# Reshaping a nanobody against shikimate kinase

Our target is bacterial shikimate kinase: MRIYLIGFMCSGKSTVGSLLSRSLNIPFYDVDEEVQKREGLSIPQIFEKKGEAYFRKLEFEVLKDLSEKENVVISTGGGLGANEEALNFMKSRGTTVFIDIPFEVFLERCKDSKERPLLKRPLDEIKNLFEERRKIYSKADIKVKGEKPPEEVVKEILLSLEGNALGG

Our starting nanobody, numbered sequentially along its chain, is: EVQLLESGGGEVQPGGSLRLSCAASGFKIEKYSVSWYRQAPGKQREWVSHITYDGKTRYAESVKGRFTISRDNAKNTLYLQMSSLRAEDTAVYYCARDAGLFYFLLDVWGQGTLVTVKP

Computed backbone of the complex, before any changes:
Amino acid sequence: MRIYLIGFMCSGKSTVGSLLSRSLNIPFYDVDEEVQKREGLSIPQIFEKKGEAYFRKLEFEVLKDLSEKENVVISTGGGLGANEEALNFMKSRGTTVFIDIPFEVFLERCKDSKERPLLKRPLDEIKNLFEERRKIYSKADIKVKGEKPPEEVVKEILLSLEGNALGG
Amino acid sequence: EVQLLESGGGEVQPGGSLRLSCAASGFKIEKYSVSWYRQAPGKQREWVSHITYDGKTRYAESVKGRFTISRDNAKNTLYLQMSSLRAEDTAVYYCARDAGLFYFLLDVWGQGTLVTVKP
């Protein structure tokens, strides 16, 4: 059983992923954390020293390596889940879950992030990116409302997984 | 030293065209996503356009269909082709390097080039 959590940053992927992992008794991995372990660098350092193109290639390689595990919950960064090639790969290997949130909830949750200085950019740029990425995330197998408490989001995911298994 | 330098600004009549350039030094423009922004006097800076490291483009609604972002990797230069210019396009135009990963981190800016659309 492979479960991929995708969605915009601040959608609660890591919290939901950790809870889902405990409920299913299978390990949880975050692609961005595994990238940092592999490189021995923080992600800002990778960008500065090696660039965005290098990071995006490594990100997908880490995703592929984690996908060799038979039983796993994997959370992805906001960019990886909006890459159509990566999303198609994840859909071929397991179940993709889009943790969807309204734009206003995204802004509220992200405003205090010092390592992701969202507020330094024009709002229309942020909204444009949000809506573009949402179109791709919506191609996931399962869509859940991430504005709910994390325990309720996990219950919705579990019900959807059971419904797919029974329906299919 | 990582730098961005804009050029190509000037005065133009309504309906006219200009091409802005943004020369990058100290890094390869093809390895990053890059953007154009503009700021009119007394107004907040606004986003104009964005091109990803792999060539995907996005435009603000106010410029879609009139402006084209592009880059030349051999010249290490970003471009903004502006057509059908209007008075409301009058602004200082800036290019910026986007770190991408931090979602909206802009770590290098140019000094700007002035575009004036005459009444």
């Amino acid at each position: 059983m492979r479960i991929y959590l995708i969605g915009f940053m601040c959608s609660g992927k890591s919290t939901v992923g950790s809870l889902l992992s405990r409920s299913l008794n299978i390990p949880f991995y975050d692609v961005d954390e595994e990238v940092q372990k592999r490189e021995g660098l923080s992600i800002p350092q990778i960008f500065e020293k090696k660039g965005e193109a290098y990071f995006r290639k490594l990100e997908f390689e880490v995703l592929k390596d984690l996908s060799e595990k038979e039983n796993v919950v994997i959370s992805t960064g906001g960019g990886l889940g909006a890459n159509e090639e990566a999303l198609n790969f994840m859909k071929s290997r397991g179940t993709t879950v889009f943790i969807d949130i309204p734009f206003e909830v995204f802004l509220e949750r992200c405003k205090d992030s010092k390592e992701r200085p969202l507020l330094k950019r024009p709002l229309d740029e942020i909204k444009n990116l949000f809506e573009e990425r949402r179109k791709i995330y919506s191609k996931a197998d399962i869509k859940v409302k991430g504005e709910k408490p994390p325990e309720e989001v996990v219950k919705e995911i579990l019900l959807s997984l059971e419904g797919n298994a029974l329906g299919g | 030293e990582v730098q961005l330098l804009e050029s190509g600004g000037g005065e133009v009549q309504p309906g006219g065209s200009l091409r802005l350039s943004c020369a990058a030094s100290g890094f390869k423009i093809e390895k990053y996503s890059v953007s154009w922004y503009r700021q009119a006097p007394g107004k907040q800076r606004e986003w104009v356009s964005h091109i990803t490291y792999d060539g995907k483009t996005r435009y603000a609604e106010s410029v879609k269909g009139r402006f084209t972002i592009s880059r030349d990797n051999a010249k290490n230069t970003l471009y903004l082709q502006m057509s059908s210019l209007r008075a409301e396009d009058t602004a200082v135009y800036y290019c910026a390097r986007d770190a991408g990963l931090f979602y909206f981190l802009l770590d290098v800016w140019g000094q700007g080039t002035l575009v004036t659309v005459k009444p």

Every structure here is a computed model, and every binding outcome is a prediction rather than a measurement.

## The CDR3 aromatics and CDR2

Let's begin with Y103->L + F104->L, which yields a binder predicted to grip the target about as firmly as the starting design, our first reference. In CDR3, Y103 lies against the target's M9 and R116, while F104 touches M9, L118, R121 and L129. The leucines find other target partners, L129 for position 103 and P117 for 104. Perhaps one set of hydrophobic contacts substitutes for the other. We keep the reference.

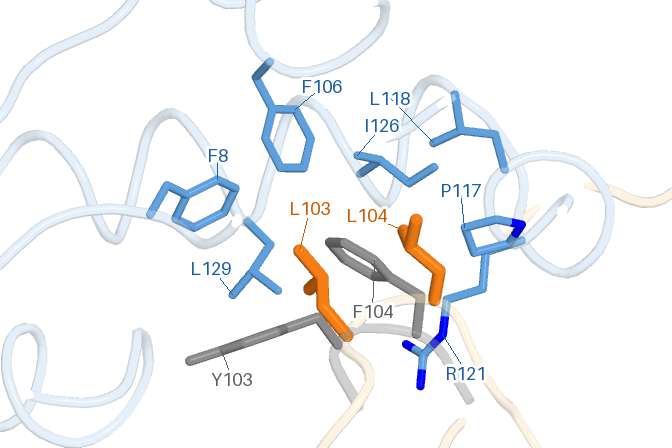
Here is Y103->L + F104->L, with old side chains in gray, new ones in orange, and target residues, including P117, L118, R121 and L129, in blue. Each close-up shows one of several predicted models, with close polar atoms joined by dashes; the text counts only contacts that most of the models share.

Predicted affinity following Y53->S + F104->I turns out essentially unchanged. In CDR2, serine gives up the tyrosine's contact with target R56 but hydrogen-bonds to target E52. Isoleucine moves to target P44 and keeps the backbone hydrogen bond to R121, while binder F102 settles against M9. These gains and losses may cancel, and neither mutation is kept.

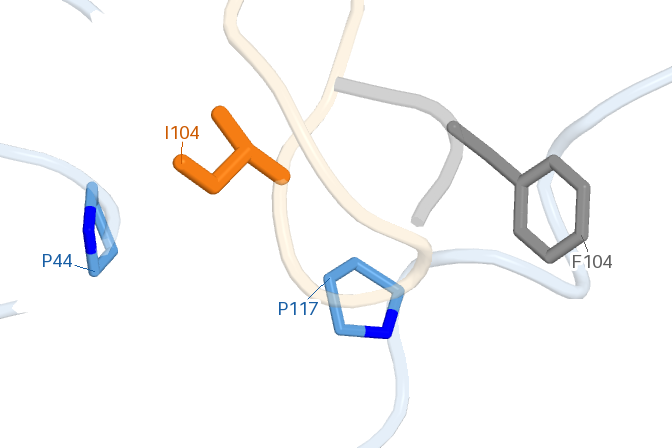
F104->I appears beside target P44 and P117, with the old binder superimposed on the new pose.

The modelled interaction between the target and the R58->K + Y103->A mutant suffers badly. Binder R58 hydrogen-bonds to target N128, rests against L129 and E132, and forms a salt bridge with E132. Lysine preserves only the salt bridge, suggesting that charge alone cannot replace arginine's broad, hydrogen-bonding tip. But alanine also removes a ring from target M9 and R116, and framework W47 loses target P122 and N128, so we cannot blame either mutation alone.

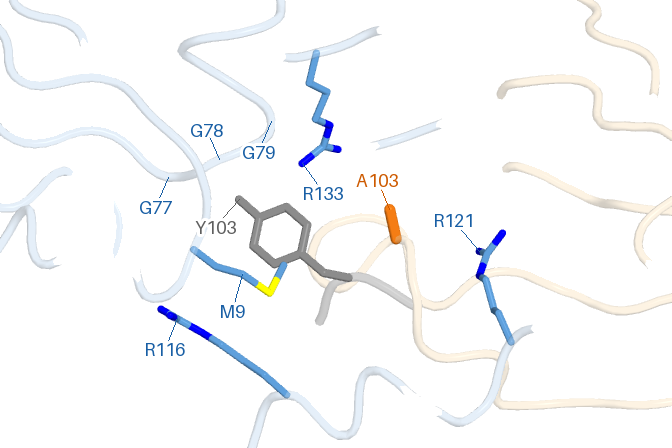
Y103->A is shown with target M9, R116, R121 and R133.

The bottom line on R58->S + G100->Q + Y103->H + F104->Y is much poorer predicted binding. Serine only grazes target N128, and the new glutamine and histidine make little contact. Y104 sits on target P44, away from the phenylalanine's hydrophobic patch. The whole binder shifts, and its L106 leaves target R121. Again, the reference stands.

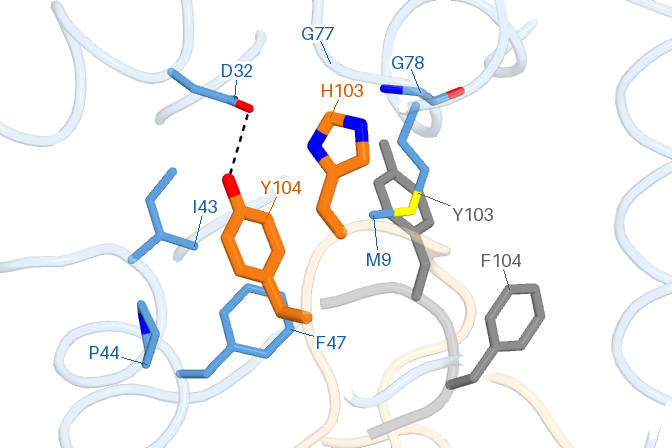
Y103->H + F104->Y is shown among target M9, D32, I43, P44 and F47.

## The CDR1 backbone and the middle of CDR3

K31->N + F102->P yields a binder expected to grip the target more firmly than the reference. Position 31 bonds backbone to backbone with target E52 and A53, and asparagine leaves that intact. The visible difference is at 102, where phenylalanine hardly reaches target M9 and proline nestles against it. Proline also restricts the backbone and may favor a useful loop shape, although this pair does not isolate its effect. We carry both mutations forward as the new reference.

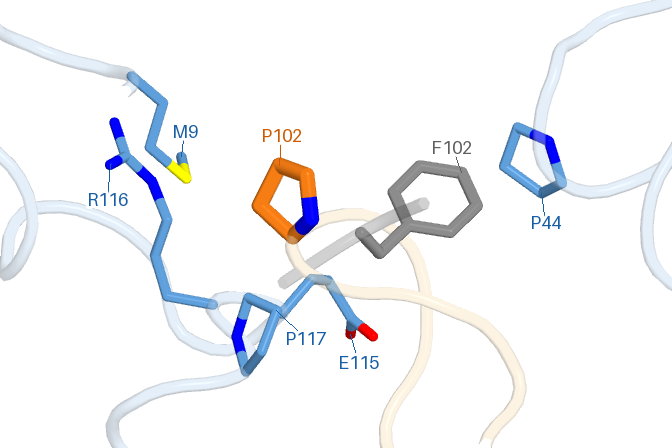
F102->P is shown with target M9, P44, E115, R116 and P117.

Computed affinity following N31->V + D98->L turns out lower. Valine keeps the backbone bonds and adds contact with target A53. Leucine, however, cannot make D98's salt bridge to target R121 and finds little else to touch, while binder R58 loses its packing against E132. The missing charge pair is a plausible cause, even with framework Y37 now hydrogen-bonding to R121.

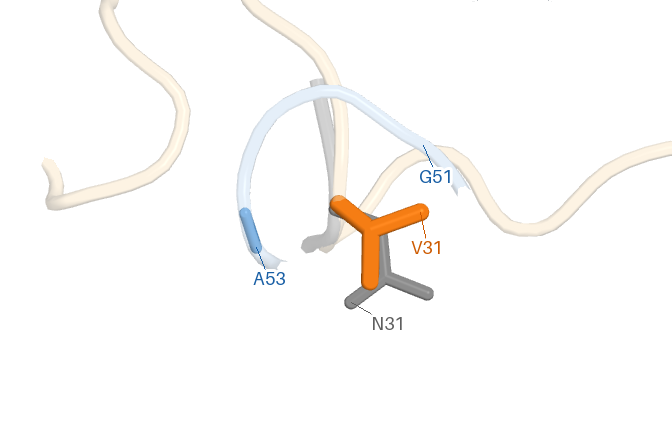
N31->V is shown next to target G51 and A53.

With Y32->R + A99->R + L101->I + Y103->T, the predicted interaction suffers. Binder Y32 hydrogen-bonds to the backbone of target F47 and lies against G51. Arginine loses both, and the arginine at 99 gains no firm contact. I101 does reach target R133, and T103 touches P44 as the tyrosine does in this reference. Elsewhere, binder N31 loses its bond to A53, P102 leaves M9, and D107 approaches the like-charged target E48. The cost may well be spread over both loops.

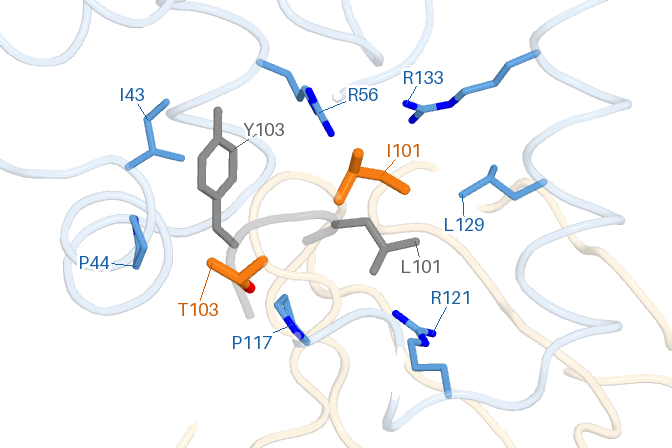
L101->I + Y103->T is shown with target residues including P44, R56 and R133.

For N31->G + Y53->A + L101->F + L106->F, the bottom line is far poorer modelled binding. Even glycine keeps the backbone bonds at 31, but alanine retains only target E52 from the tyrosine's footprint. F101 reaches the target's F106, L129 and R133, while the binder's own F106 trades target R121 for E48. The pose shifts, with binder D98 near another acid, target E125. So a ring can find good new contacts in a design that loses overall.

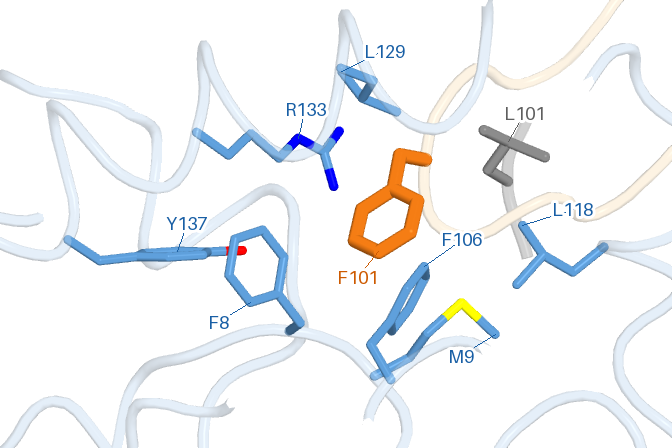
L101->F is shown among target M9, F106, L118, L129 and R133.

## The charged contacts and the flanks of CDR3

R58->K + D98->S yields a binder predicted to grip far less firmly. In the reference, R58 holds target N128 and L129, and D98 pairs with target R121. The mutant cannot be placed reliably on the target, so we have no new contacts to read. We can only infer that disturbing both anchors together is too costly.

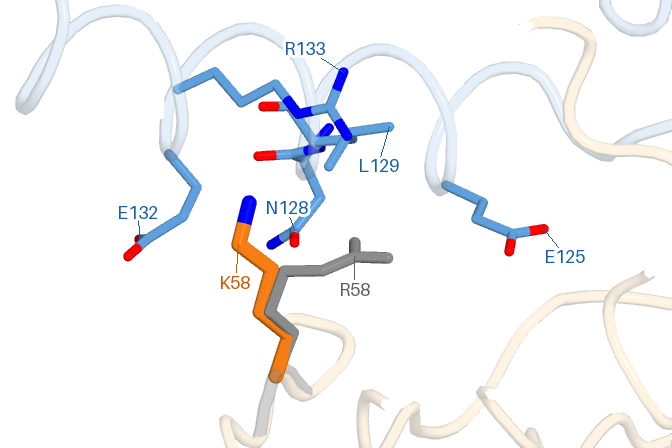
R58->K is shown near target N128, L129 and E132, with the mutant superimposed on the earlier design's pose.

Expected affinity following A99->S + L105->E turns out about the same. Serine, like alanine, only brushes target F47. Glutamate exchanges leucine's contact with target P117 for packing and a salt bridge with K120, and binder Y103 picks up M9. An exposed salt bridge competes with water, which may explain the even trade. We stay with the reference.

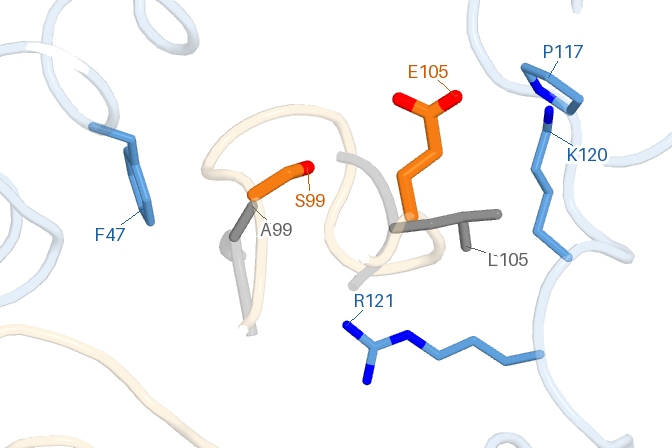
A99->S + L105->E is shown with target F47, P117, K120 and R121.

The computed interaction between the target and the N31->M + L105->E mutant benefits. Methionine keeps the backbone bonds and lays its long, nonpolar side chain on target A53 and Y54. E105 again pairs with target K120, this time retaining contact with P117, and binder Y32 gains packing against F47. The previous mutant makes methionine the tempting explanation, but the two also differ at 99, and methionine is never tried alone. Both mutations enter the reference.

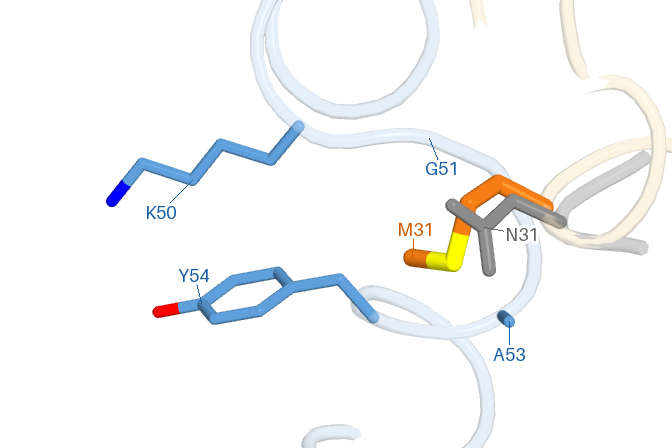
N31->M is shown beside target K50, G51, A53 and Y54.

The bottom line on A99->G + L101->F is that predicted binding is essentially unaffected. Both positions only skim the target, before and after, which may be why size matters so little here. Binder P102 gains target P44 and Y103 gains P117, while Y32 loses its packing on F47. We keep neither mutation.

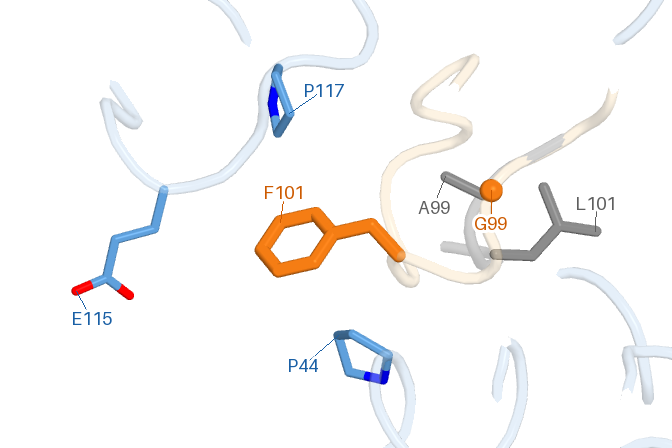
A99->G + L101->F appears with target P44, E115 and P117, with the old binder superimposed on the new pose.

## CDR1 against target F47 and E52

Y32->V + S33->L yields a binder expected to hold the target much less firmly. In the reference, Y32 hydrogen-bonds to the backbone of target F47 and E48 and lies on F47 and G51. S33 bonds to target E52 through both backbone and side chain. Valine and leucine have no hydroxyl to offer, and leucine may crowd E52. That remains an inference, because the mutant has no trustworthy pose.

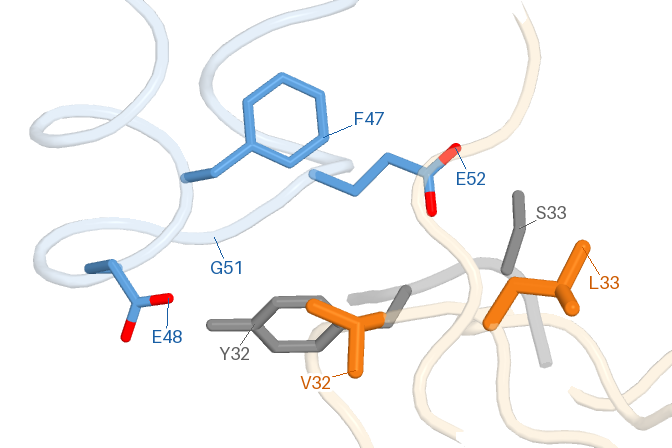
Y32->V + S33->L is shown with target F47, E48, G51 and E52.

Modelled affinity following Y32->Q + S33->N + R58->S + L106->W turns out far lower. Once more, no dependable pose emerges. Glutamine and asparagine can hydrogen-bond, so polarity alone may not replace the shapes of tyrosine and serine. But this mutant also changes the residues that hold target N128, L129 and R121, so we cannot pin the loss on CDR1.

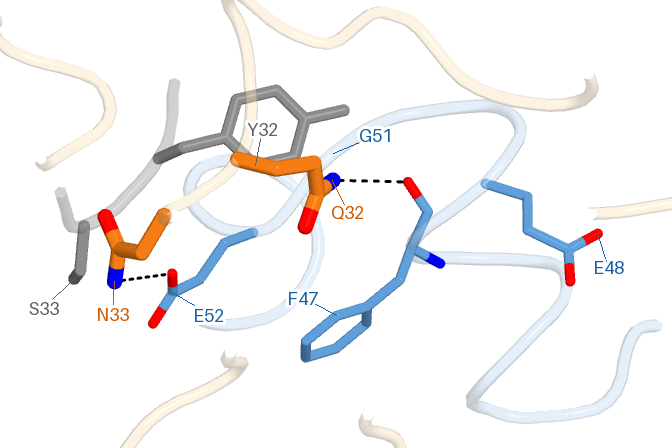
Y32->Q + S33->N is shown with target F47, E48, G51 and E52.

## CDR3 near target P44, and CDR2 near N128

With M31->N + A99->S + F104->I + D107->S, the predicted interaction benefits. Isoleucine leaves the phenylalanine's patch around target M9, L118 and L129 for P44 and F47, and its backbone bonds to R121. S99 now rests on F47 too, while N31 gives up target Y54 but keeps A53. Position 107 has no steady contact either way, yet removing its charge may help binder R97 form a new salt bridge with target E48. Binder G100 gains a backbone bond to E52, and D98 exchanges one acidic neighbor, E52, for another, E125.

Notice that A99->S and F104->I have each appeared in a neutral mutant, so their value may depend on their company. All four mutations go into the reference.

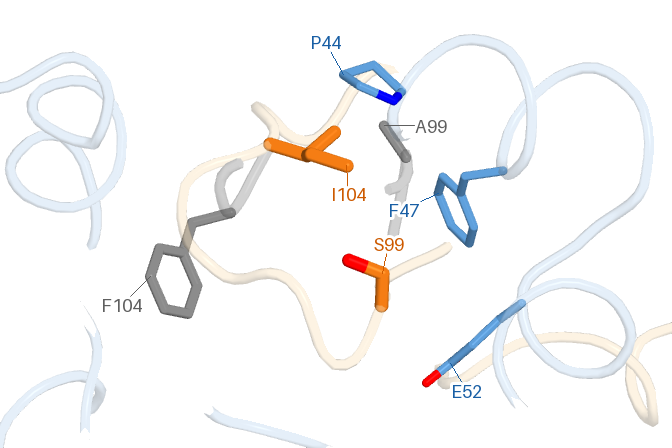
A99->S + F104->I appears with target P44, F47 and E52, with the old binder superimposed on the new pose.

The bottom line on R58->T + S99->N + I104->L + E105->L is much poorer computed binding. Threonine still hydrogen-bonds to target N128 but loses arginine's packing along N128, L129 and E132. N99 stays on target F47, L104 moves to P117, and L105 forfeits the salt bridge with K120. Binder G100 loses backbone bonds to E52 and R133, and L101 leaves target F55 for L118, R121 and L129, which apparently does not compensate. We keep the reference.

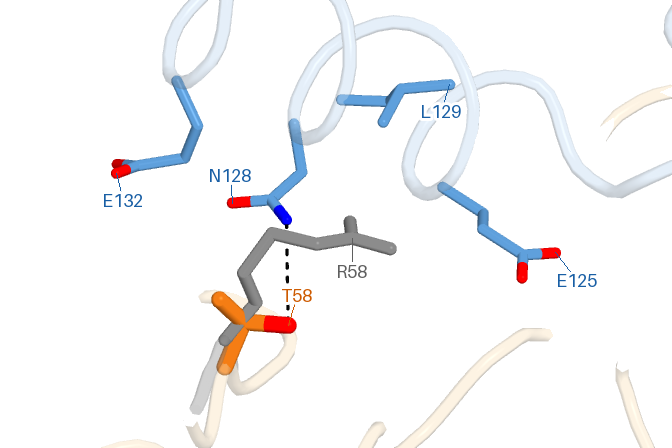
R58->T is shown beside target E125, N128, L129 and E132.

## The interface as a whole

Our best design carries K31->N + A99->S + F102->P + F104->I + L105->E + D107->S. It is predicted to bind far better than the start, and its interface is modelled with confidence.

Its sequence is: EVQLLESGGGEVQPGGSLRLSCAASGFKIENYSVSWYRQAPGKQREWVSHITYDGKTRYAESVKGRFTISRDNAKNTLYLQMSSLRAEDTAVYYCARDSGLPYIELSVWGQGTLVTVKP

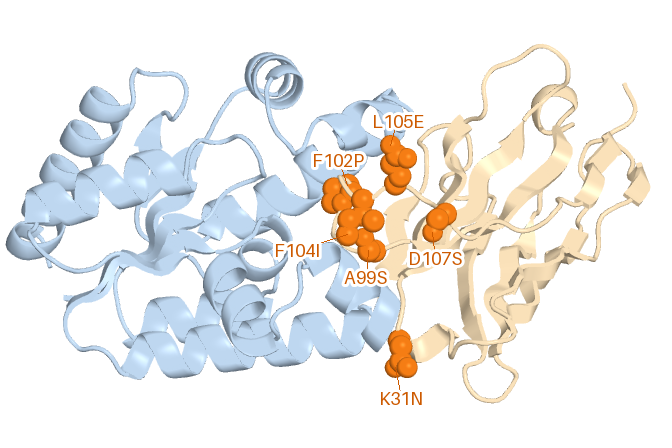
The whole final complex is shown with the target in pale blue, the binder in pale orange, and side chains that differ from the start as orange spheres.

So what does this target want? In CDR1, the predictions favor tyrosine at 32 against target F47 and G51, and a small hydroxyl side chain at 33 for E52. Position 31 keeps its backbone pairing with several different side chains, so it has room to vary. In CDR2, they favor arginine at 58, stretched along target N128, L129 and E132, with the framework aromatics Y37 and W47 covering nearby P122 and E125. Every mutant that replaces R58 fares far worse, although each carries other mutations too.

In CDR3, the predictions favor acids at 98 and 105 facing target R121 and K120, and arginine at 97 facing E48. The best design has small residues at 99 and 100, proline at 102 against target M9, L118 and L129, isoleucine at 104 against P44 and F47, and leucine at 106 on R121. Binder positions 53, 101, 103 and 104 tolerate some substitutions.

The predictions argue against shortening R58, even to lysine, removing the charge at 98, or replacing Y32 and S33. They favor holding those anchors in place while adjusting position 31 and the shape and charge of CDR3.